Side-chain replacements in an antibody Fv directed at a bacterial helix-turn-helix protein

An aspartate in a loop of the target, a bacterial helix-turn-helix protein, stands out in the site considered here: the starting antibody Fv meets it through both its charged side chain and its backbone. Beside it lies a largely helical surface of hydrophobic and charged residues. All structures and binding outcomes described below are computational predictions, not measurements.

Target sequence: MTIPAHRIAFGERLRTLRRELGWSSQEAFAHHVGLDRTYISGLERGSRNPTLDVIVKLAHGLDVKPAELLSTIY

Starting Fv: VH: EVQLQESGPGLVKPSETLSLTCTVSGFSVSSRSVSWVRQPPGKGLEWLGVMPALGNPFYNSVFKSRLTISKDNSKNQVSLKLSSVTAADTAVYYCARLNTYDPDDVYWGQGTLVTVSS VL: DIVLTQSPDSLAVSLGERATINCRASESLDDDGYSFAHWFQQKPGQPPKLLIYRTSNRASGIPDRFSGSGSRTDFTLTISSLQAEDVAVYYCHQNYAMIHTFGGGTKVEIK

Binder residues carry the prefix H: (heavy chain) or L: (light chain) and are numbered sequentially along each chain, not by an antibody scheme. Residues without a prefix belong to the target. At the outset, the heavy chain surrounds the aspartate, D63, and covers H32, V33 and H60, while the light chain lies along the stretch from R19 to S24. Each variant is made from, and compared with, the best design so far, called the template.

(1) The first variant combines H:A53->N and L:Y96->R. In the template, H:A53 rests against target H60, while L:Y96 lies on G22 and hydrogen-bonds to S24. The pair is predicted to weaken binding greatly. No reliable arrangement of the complex emerges, so the new contacts are unknown. Asparagine may crowd the histidine, or arginine may substitute poorly for a flat ring, but the effects cannot be separated.

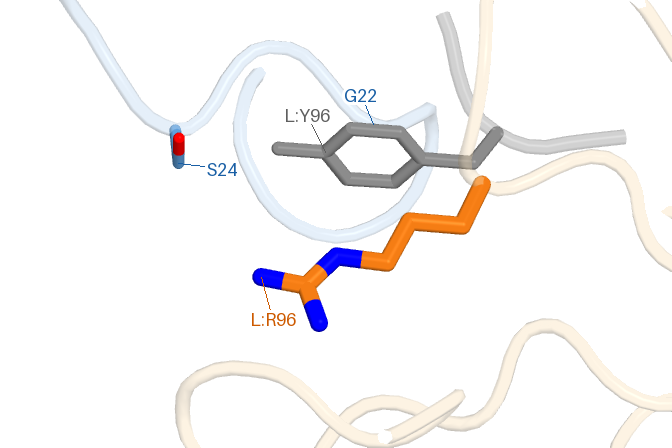
L:Y96->R is overlaid on the template's pose near G22 and S24, with the old side chain gray, the new one orange and target residues blue. Here and below, any dashes link polar atoms that lie close in one sampled model; some don't hold up in repeat predictions, and the text doesn't count them.

(2) H:R32->K exchanges one basic residue for another in CDR-H1, where the arginine sits near the like charge of target K65. Predicted binding weakens sharply, and the Fv can no longer be placed with confidence. The contacts do not explain this, although positive charge alone is evidently not enough to stand in for the arginine.

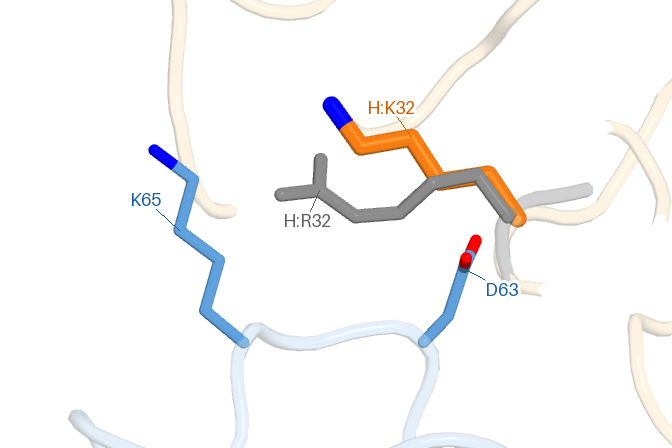
H:R32->K is shown with target D63 and K65.

(3) L:D31->E lengthens an acid that forms a salt bridge with R19, and L:A97->S adds a hydroxyl to a residue that grazes L21, G22 and W23. Together they are predicted to weaken binding severely, leaving the pose uncertain. The longer acid may misalign the salt bridge, or serine may be ill suited to its largely nonpolar neighbours.

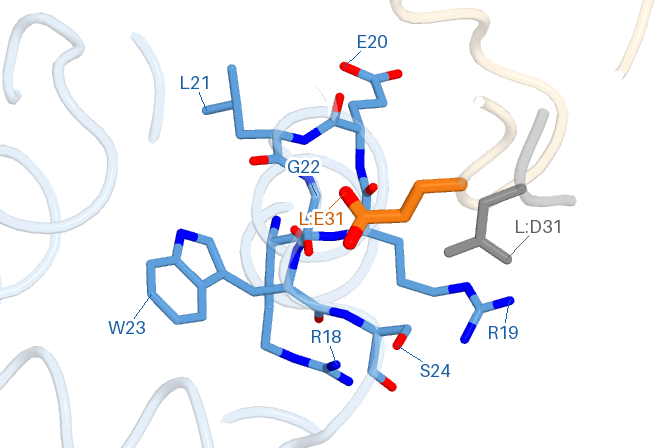
L:D31->E is overlaid on the template's pose beside the target segment from R18 to S24.

(4) H:L54->F puts an aromatic ring in CDR-H2, where leucine nestles against target V33, H60 and G61. The replacement is predicted to weaken binding by a wide margin, and it yields no dependable model of the complex. Since both residues are hydrophobic, the patch probably selects for size and shape as well.

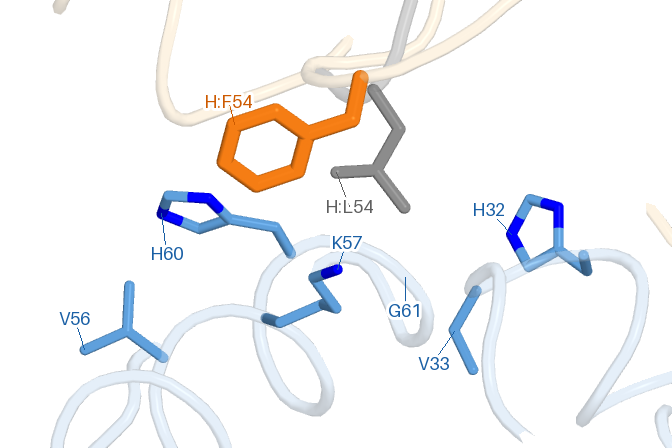
H:L54->F is overlaid on the template's pose among target residues including V33, H60 and G61.

(5) L:A97->Y enlarges the alanine that lightly brushes L21, G22 and W23. Binding is expected to be far weaker, and the Fv finds no well-defined position. A plausible reading is that slight contact does not imply spare room, since a ring so near the target's loop could obstruct it.

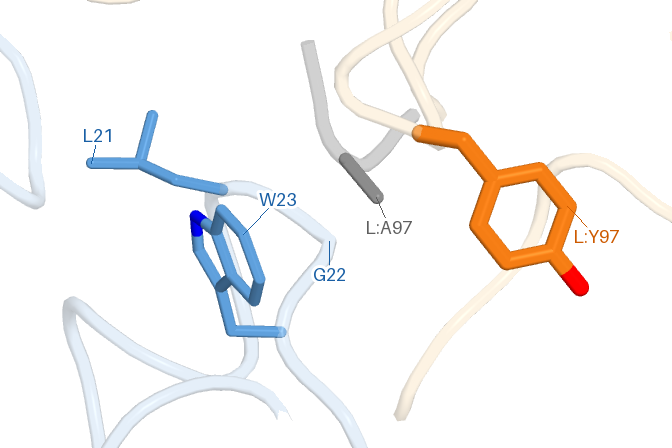
L:A97->Y is shown with target L21, G22 and W23.

(6) H:S33->R is paired with L:R54->L. The serine hydrogen-bonds to D63 through its backbone and its hydroxyl, whereas L:R54 only just reaches E20. The variant is predicted to weaken binding markedly, and its contacts cannot be assigned. Arginine complements the charge of D63 but may be too long for a place where serine bonds at close range. The light-chain replacement may also contribute.

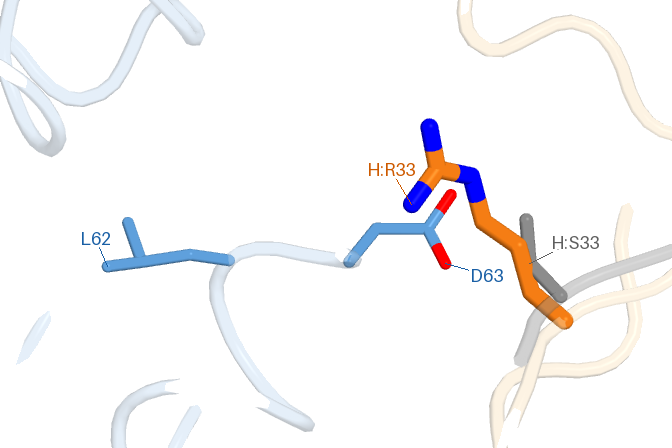
H:S33->R is overlaid on the template's pose near target L62 and D63.

(7) H:S30->R alters a residue at the fringe of target H60, and L:D32->N neutralizes an acid that forms a salt bridge with R19. Predicted binding is essentially unchanged, and the template is retained. H:R30 remains peripheral, L:N32 lies against R19 without an ion pair, and the neighbouring L:D31 also loses its bridge. These salt bridges therefore seem dispensable here, unless the heavy-chain replacement offsets their loss.

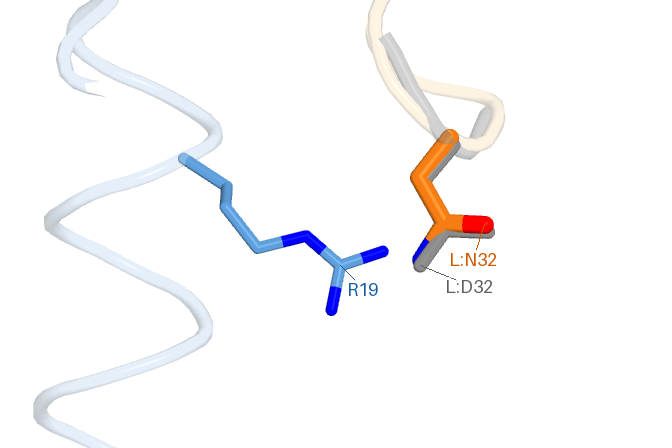
L:D32->N is shown with target R19.

(8) H:L54->Q replaces the leucine on V33, H60 and G61 with a polar residue. Alongside it, H:Y101->F removes the hydroxyl from a tyrosine that hydrogen-bonds to R13 and contacts L17, L21, V64 and E68. The combination is predicted to weaken binding greatly, and no trustworthy pose results. Poorer hydrophobic packing, the missing hydroxyl or both could be responsible.

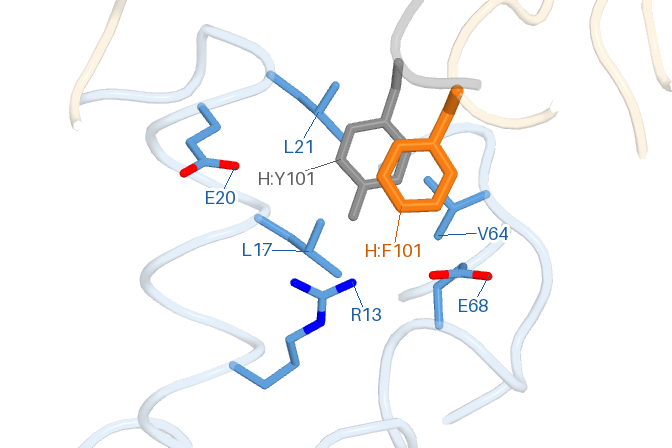
H:Y101->F is shown with target R13, L17, E20, L21, V64 and E68.

(9) H:T100->S removes a methyl group from a CDR-H3 residue that has no persistent contact with the target. This is predicted to strengthen binding, and the variant becomes the template. Serine makes no lasting contact either, but H:R32 now lies against D63, forming a salt bridge and a hydrogen bond to its backbone. Meanwhile H:R97 loses its bridge to D63, H:L54 its contact with G61, and H:Y101 its contact with V64. The benefit is presumably indirect, with an unbranched residue letting the loop settle differently.

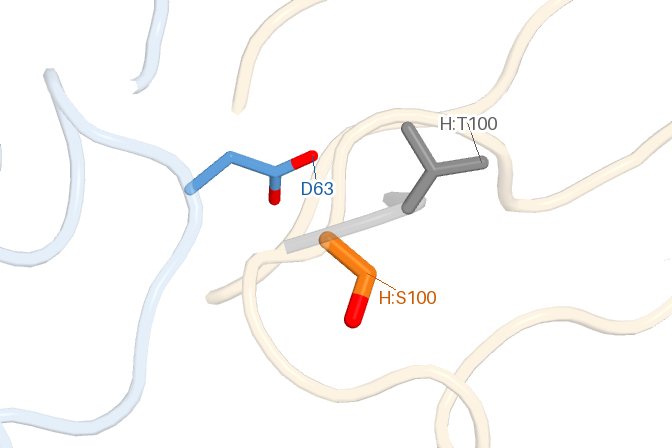
H:T100->S is shown near target D63, with the earlier binder overlaid on the variant's pose.

(10) L:R54->H shortens a CDR-L2 arginine that, in the current template, lies against E20 and forms a salt bridge with it. The replacement is predicted to weaken binding. Histidine still touches E20 but makes no ion pair; elsewhere, L:F36 gains contact with R19 and H:Y101 loses contact with L17. A shorter, mostly neutral side chain is probably a poorer partner for the glutamate.

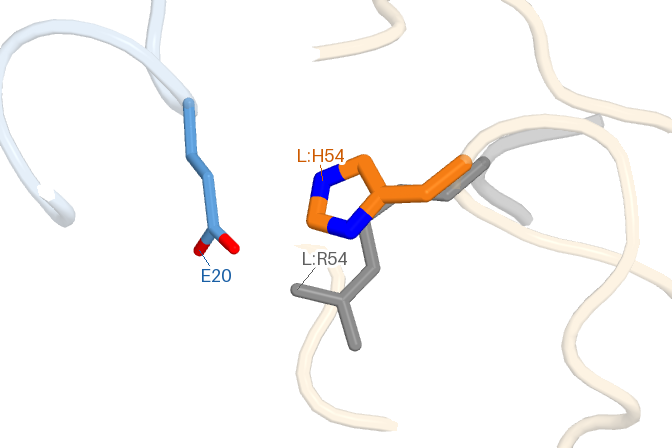
L:R54->H is shown with target E20.

(11) H:F58->Y adds a hydroxyl to the ring resting on target H32, and L:N95->L places a hydrophobic residue where asparagine skims L21. The pair is predicted to strengthen binding greatly, and both replacements enter the template. Tyrosine keeps the packing and adds a hydrogen bond to H32, while L:L95 remains marginal to the interface. H:Y101 gains a hydrogen bond to E20, and H:R97 recovers its salt bridge with D63 as H:R32 gives up its close interactions there. The bond to the histidine is an attractive explanation, but the leucine may also help, perhaps by shaping CDR-L3.

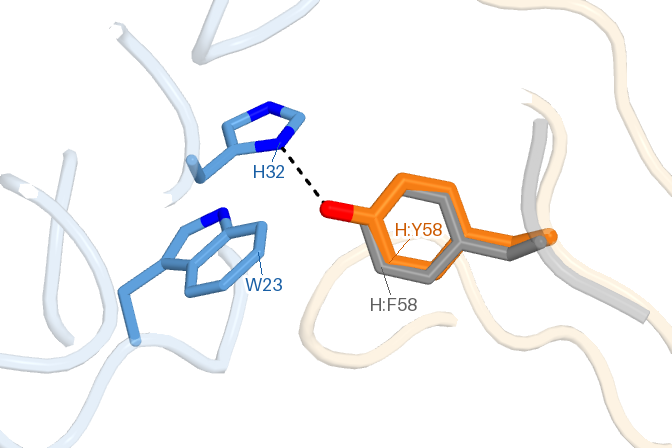
H:F58->Y is shown with target W23 and H32.

(12) L:F36->T removes a ring that lies against E20, and L:M98->Q puts an amide in place of the methionine packed against target W23 and H32. Modelled binding weakens substantially. Threonine has no stable contact with the target, and glutamine only grazes W23, H32, G61 and D63. Lost packing is the likely cause, although its division between the positions is unknown.

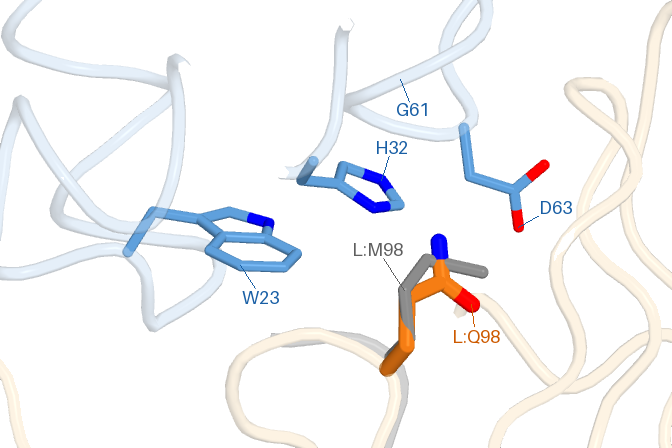
L:M98->Q is shown with target W23, H32, G61 and D63.

(13) L:Y34->Q replaces the CDR-L1 tyrosine that now spreads across T16, R19 and E20. This single replacement is predicted to weaken binding severely, and the geometry of the complex becomes uncertain. The broad, rigid ring probably covers this face of the helix in a way that a flexible polar chain cannot.

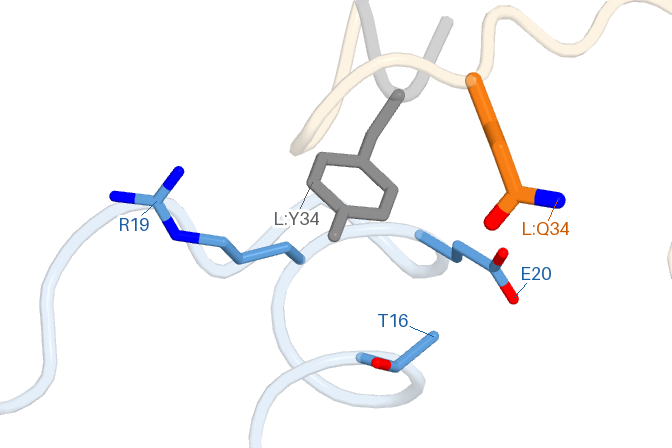
L:Y34->Q is overlaid on the template's pose near target T16, R19 and E20.

(14) H:Y58->L is combined with H:N99->E. The tyrosine packs against and hydrogen-bonds to target H32, and the asparagine bonds to the backbone of D63. A large weakening of binding is predicted, with no credible pose to inspect. Either replacement could account for it: leucine has neither ring nor hydroxyl, and glutamate exchanges a hydrogen-bond donor for a negative charge near an acidic residue.

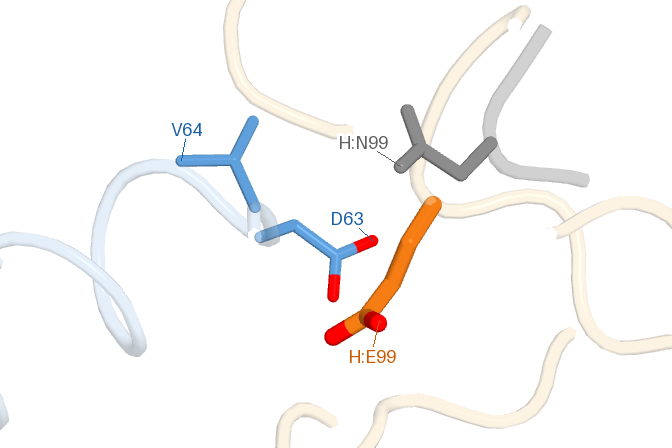
H:N99->E is overlaid on the template's pose near target D63 and V64.

(15) L:D30->E extends an acid that forms a salt bridge with R19 in the current template. The variant is predicted to weaken binding. Glutamate holds no consistent contact with the target, and H:Y101 loses its hydrogen bond to E20. In exchange, L:D31 pairs with R19, L:F36 meets G22 and L:Y96 hydrogen-bonds to S24. These gains apparently fall short, which suggests that the reach of the acid matters as well as its charge.

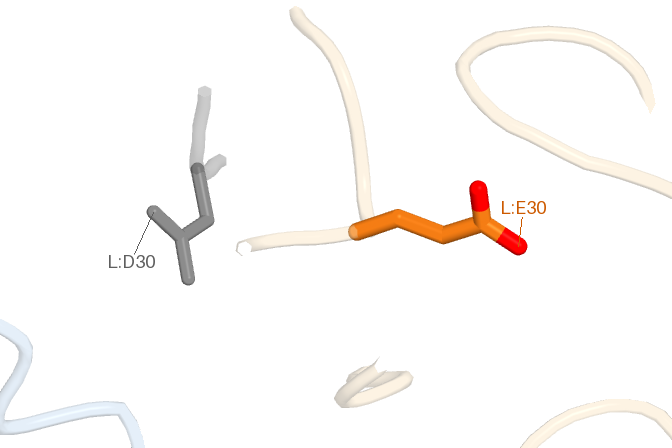
L:D30->E is shown with the earlier binder overlaid on the variant's pose and no target residue near enough to draw.

(16) H:R32->K, at a position now only in glancing contact with D63, accompanies L:Y34->S, which removes the ring covering T16, R19 and E20. Predicted binding is much weaker, and the Fv cannot be positioned reliably. Both replacements are suspect, since the same lysine is unfavorable on the earlier template in variant 2, as is loss of this ring in variant 13.

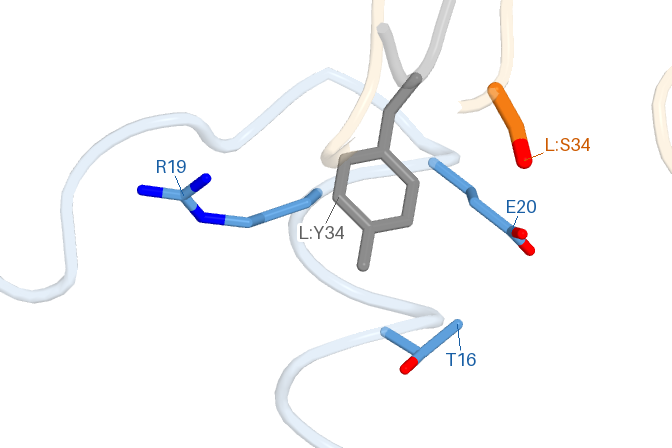
L:Y34->S is overlaid on the template's pose near target T16, R19 and E20.

The best design overall is variant 11, which carries H:T100->S, H:F58->Y and L:N95->L. It is predicted to bind far more strongly than the starting Fv, and its interface is modelled with confidence.

Final Fv: VH: EVQLQESGPGLVKPSETLSLTCTVSGFSVSSRSVSWVRQPPGKGLEWLGVMPALGNPYYNSVFKSRLTISKDNSKNQVSLKLSSVTAADTAVYYCARLNSYDPDDVYWGQGTLVTVSS VL: DIVLTQSPDSLAVSLGERATINCRASESLDDDGYSFAHWFQQKPGQPPKLLIYRTSNRASGIPDRFSGSGSRTDFTLTISSLQAEDVAVYYCHQLYAMIHTFGGGTKVEIK

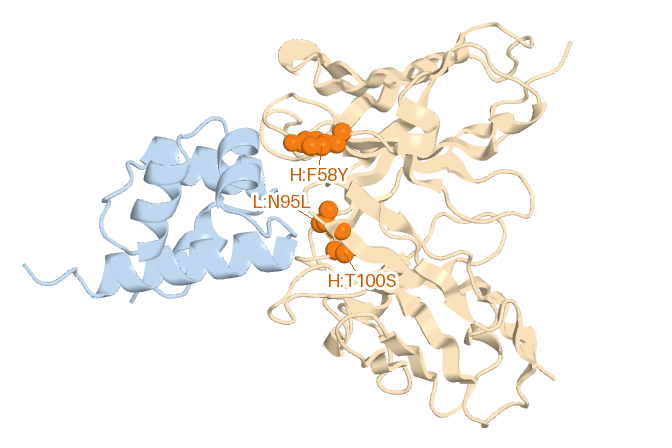
The whole final complex is shown with the target pale blue, the binder pale orange and the side chains that differ from the start as orange spheres.

Against this target, the predictions favor a binder that surrounds D63 with compact hydrogen-bonding residues, H:S33 and H:N99, and a positive partner, H:R97. The surface formed by W23, H32, V33 and H60 suits closely fitted nonpolar side chains: H:A53, H:L54, L:M98 and the small L:A97, whose backbone also bonds to that of L21. Along the helix from T16 to L21, the favored design places the aromatic rings of L:Y34, L:F36 and H:Y101, with the clearest evidence for L:Y34. It also pairs R19 with aspartate at L:30 and keeps arginine at L:54, near E20. Tyrosine at H:58, hydrogen-bonded to target H32, is favored jointly with leucine at L:95, while serine at H:100 and arginine at H:32 are preferred despite little direct contact in the final complex.

The predictions argue against bulky rings at H:54 and L:97, and against trading packed aromatic or hydrophobic residues for polar ones. They also caution against assuming that conserved charge makes a replacement safe, because this site appears to select for side-chain length and shape as well.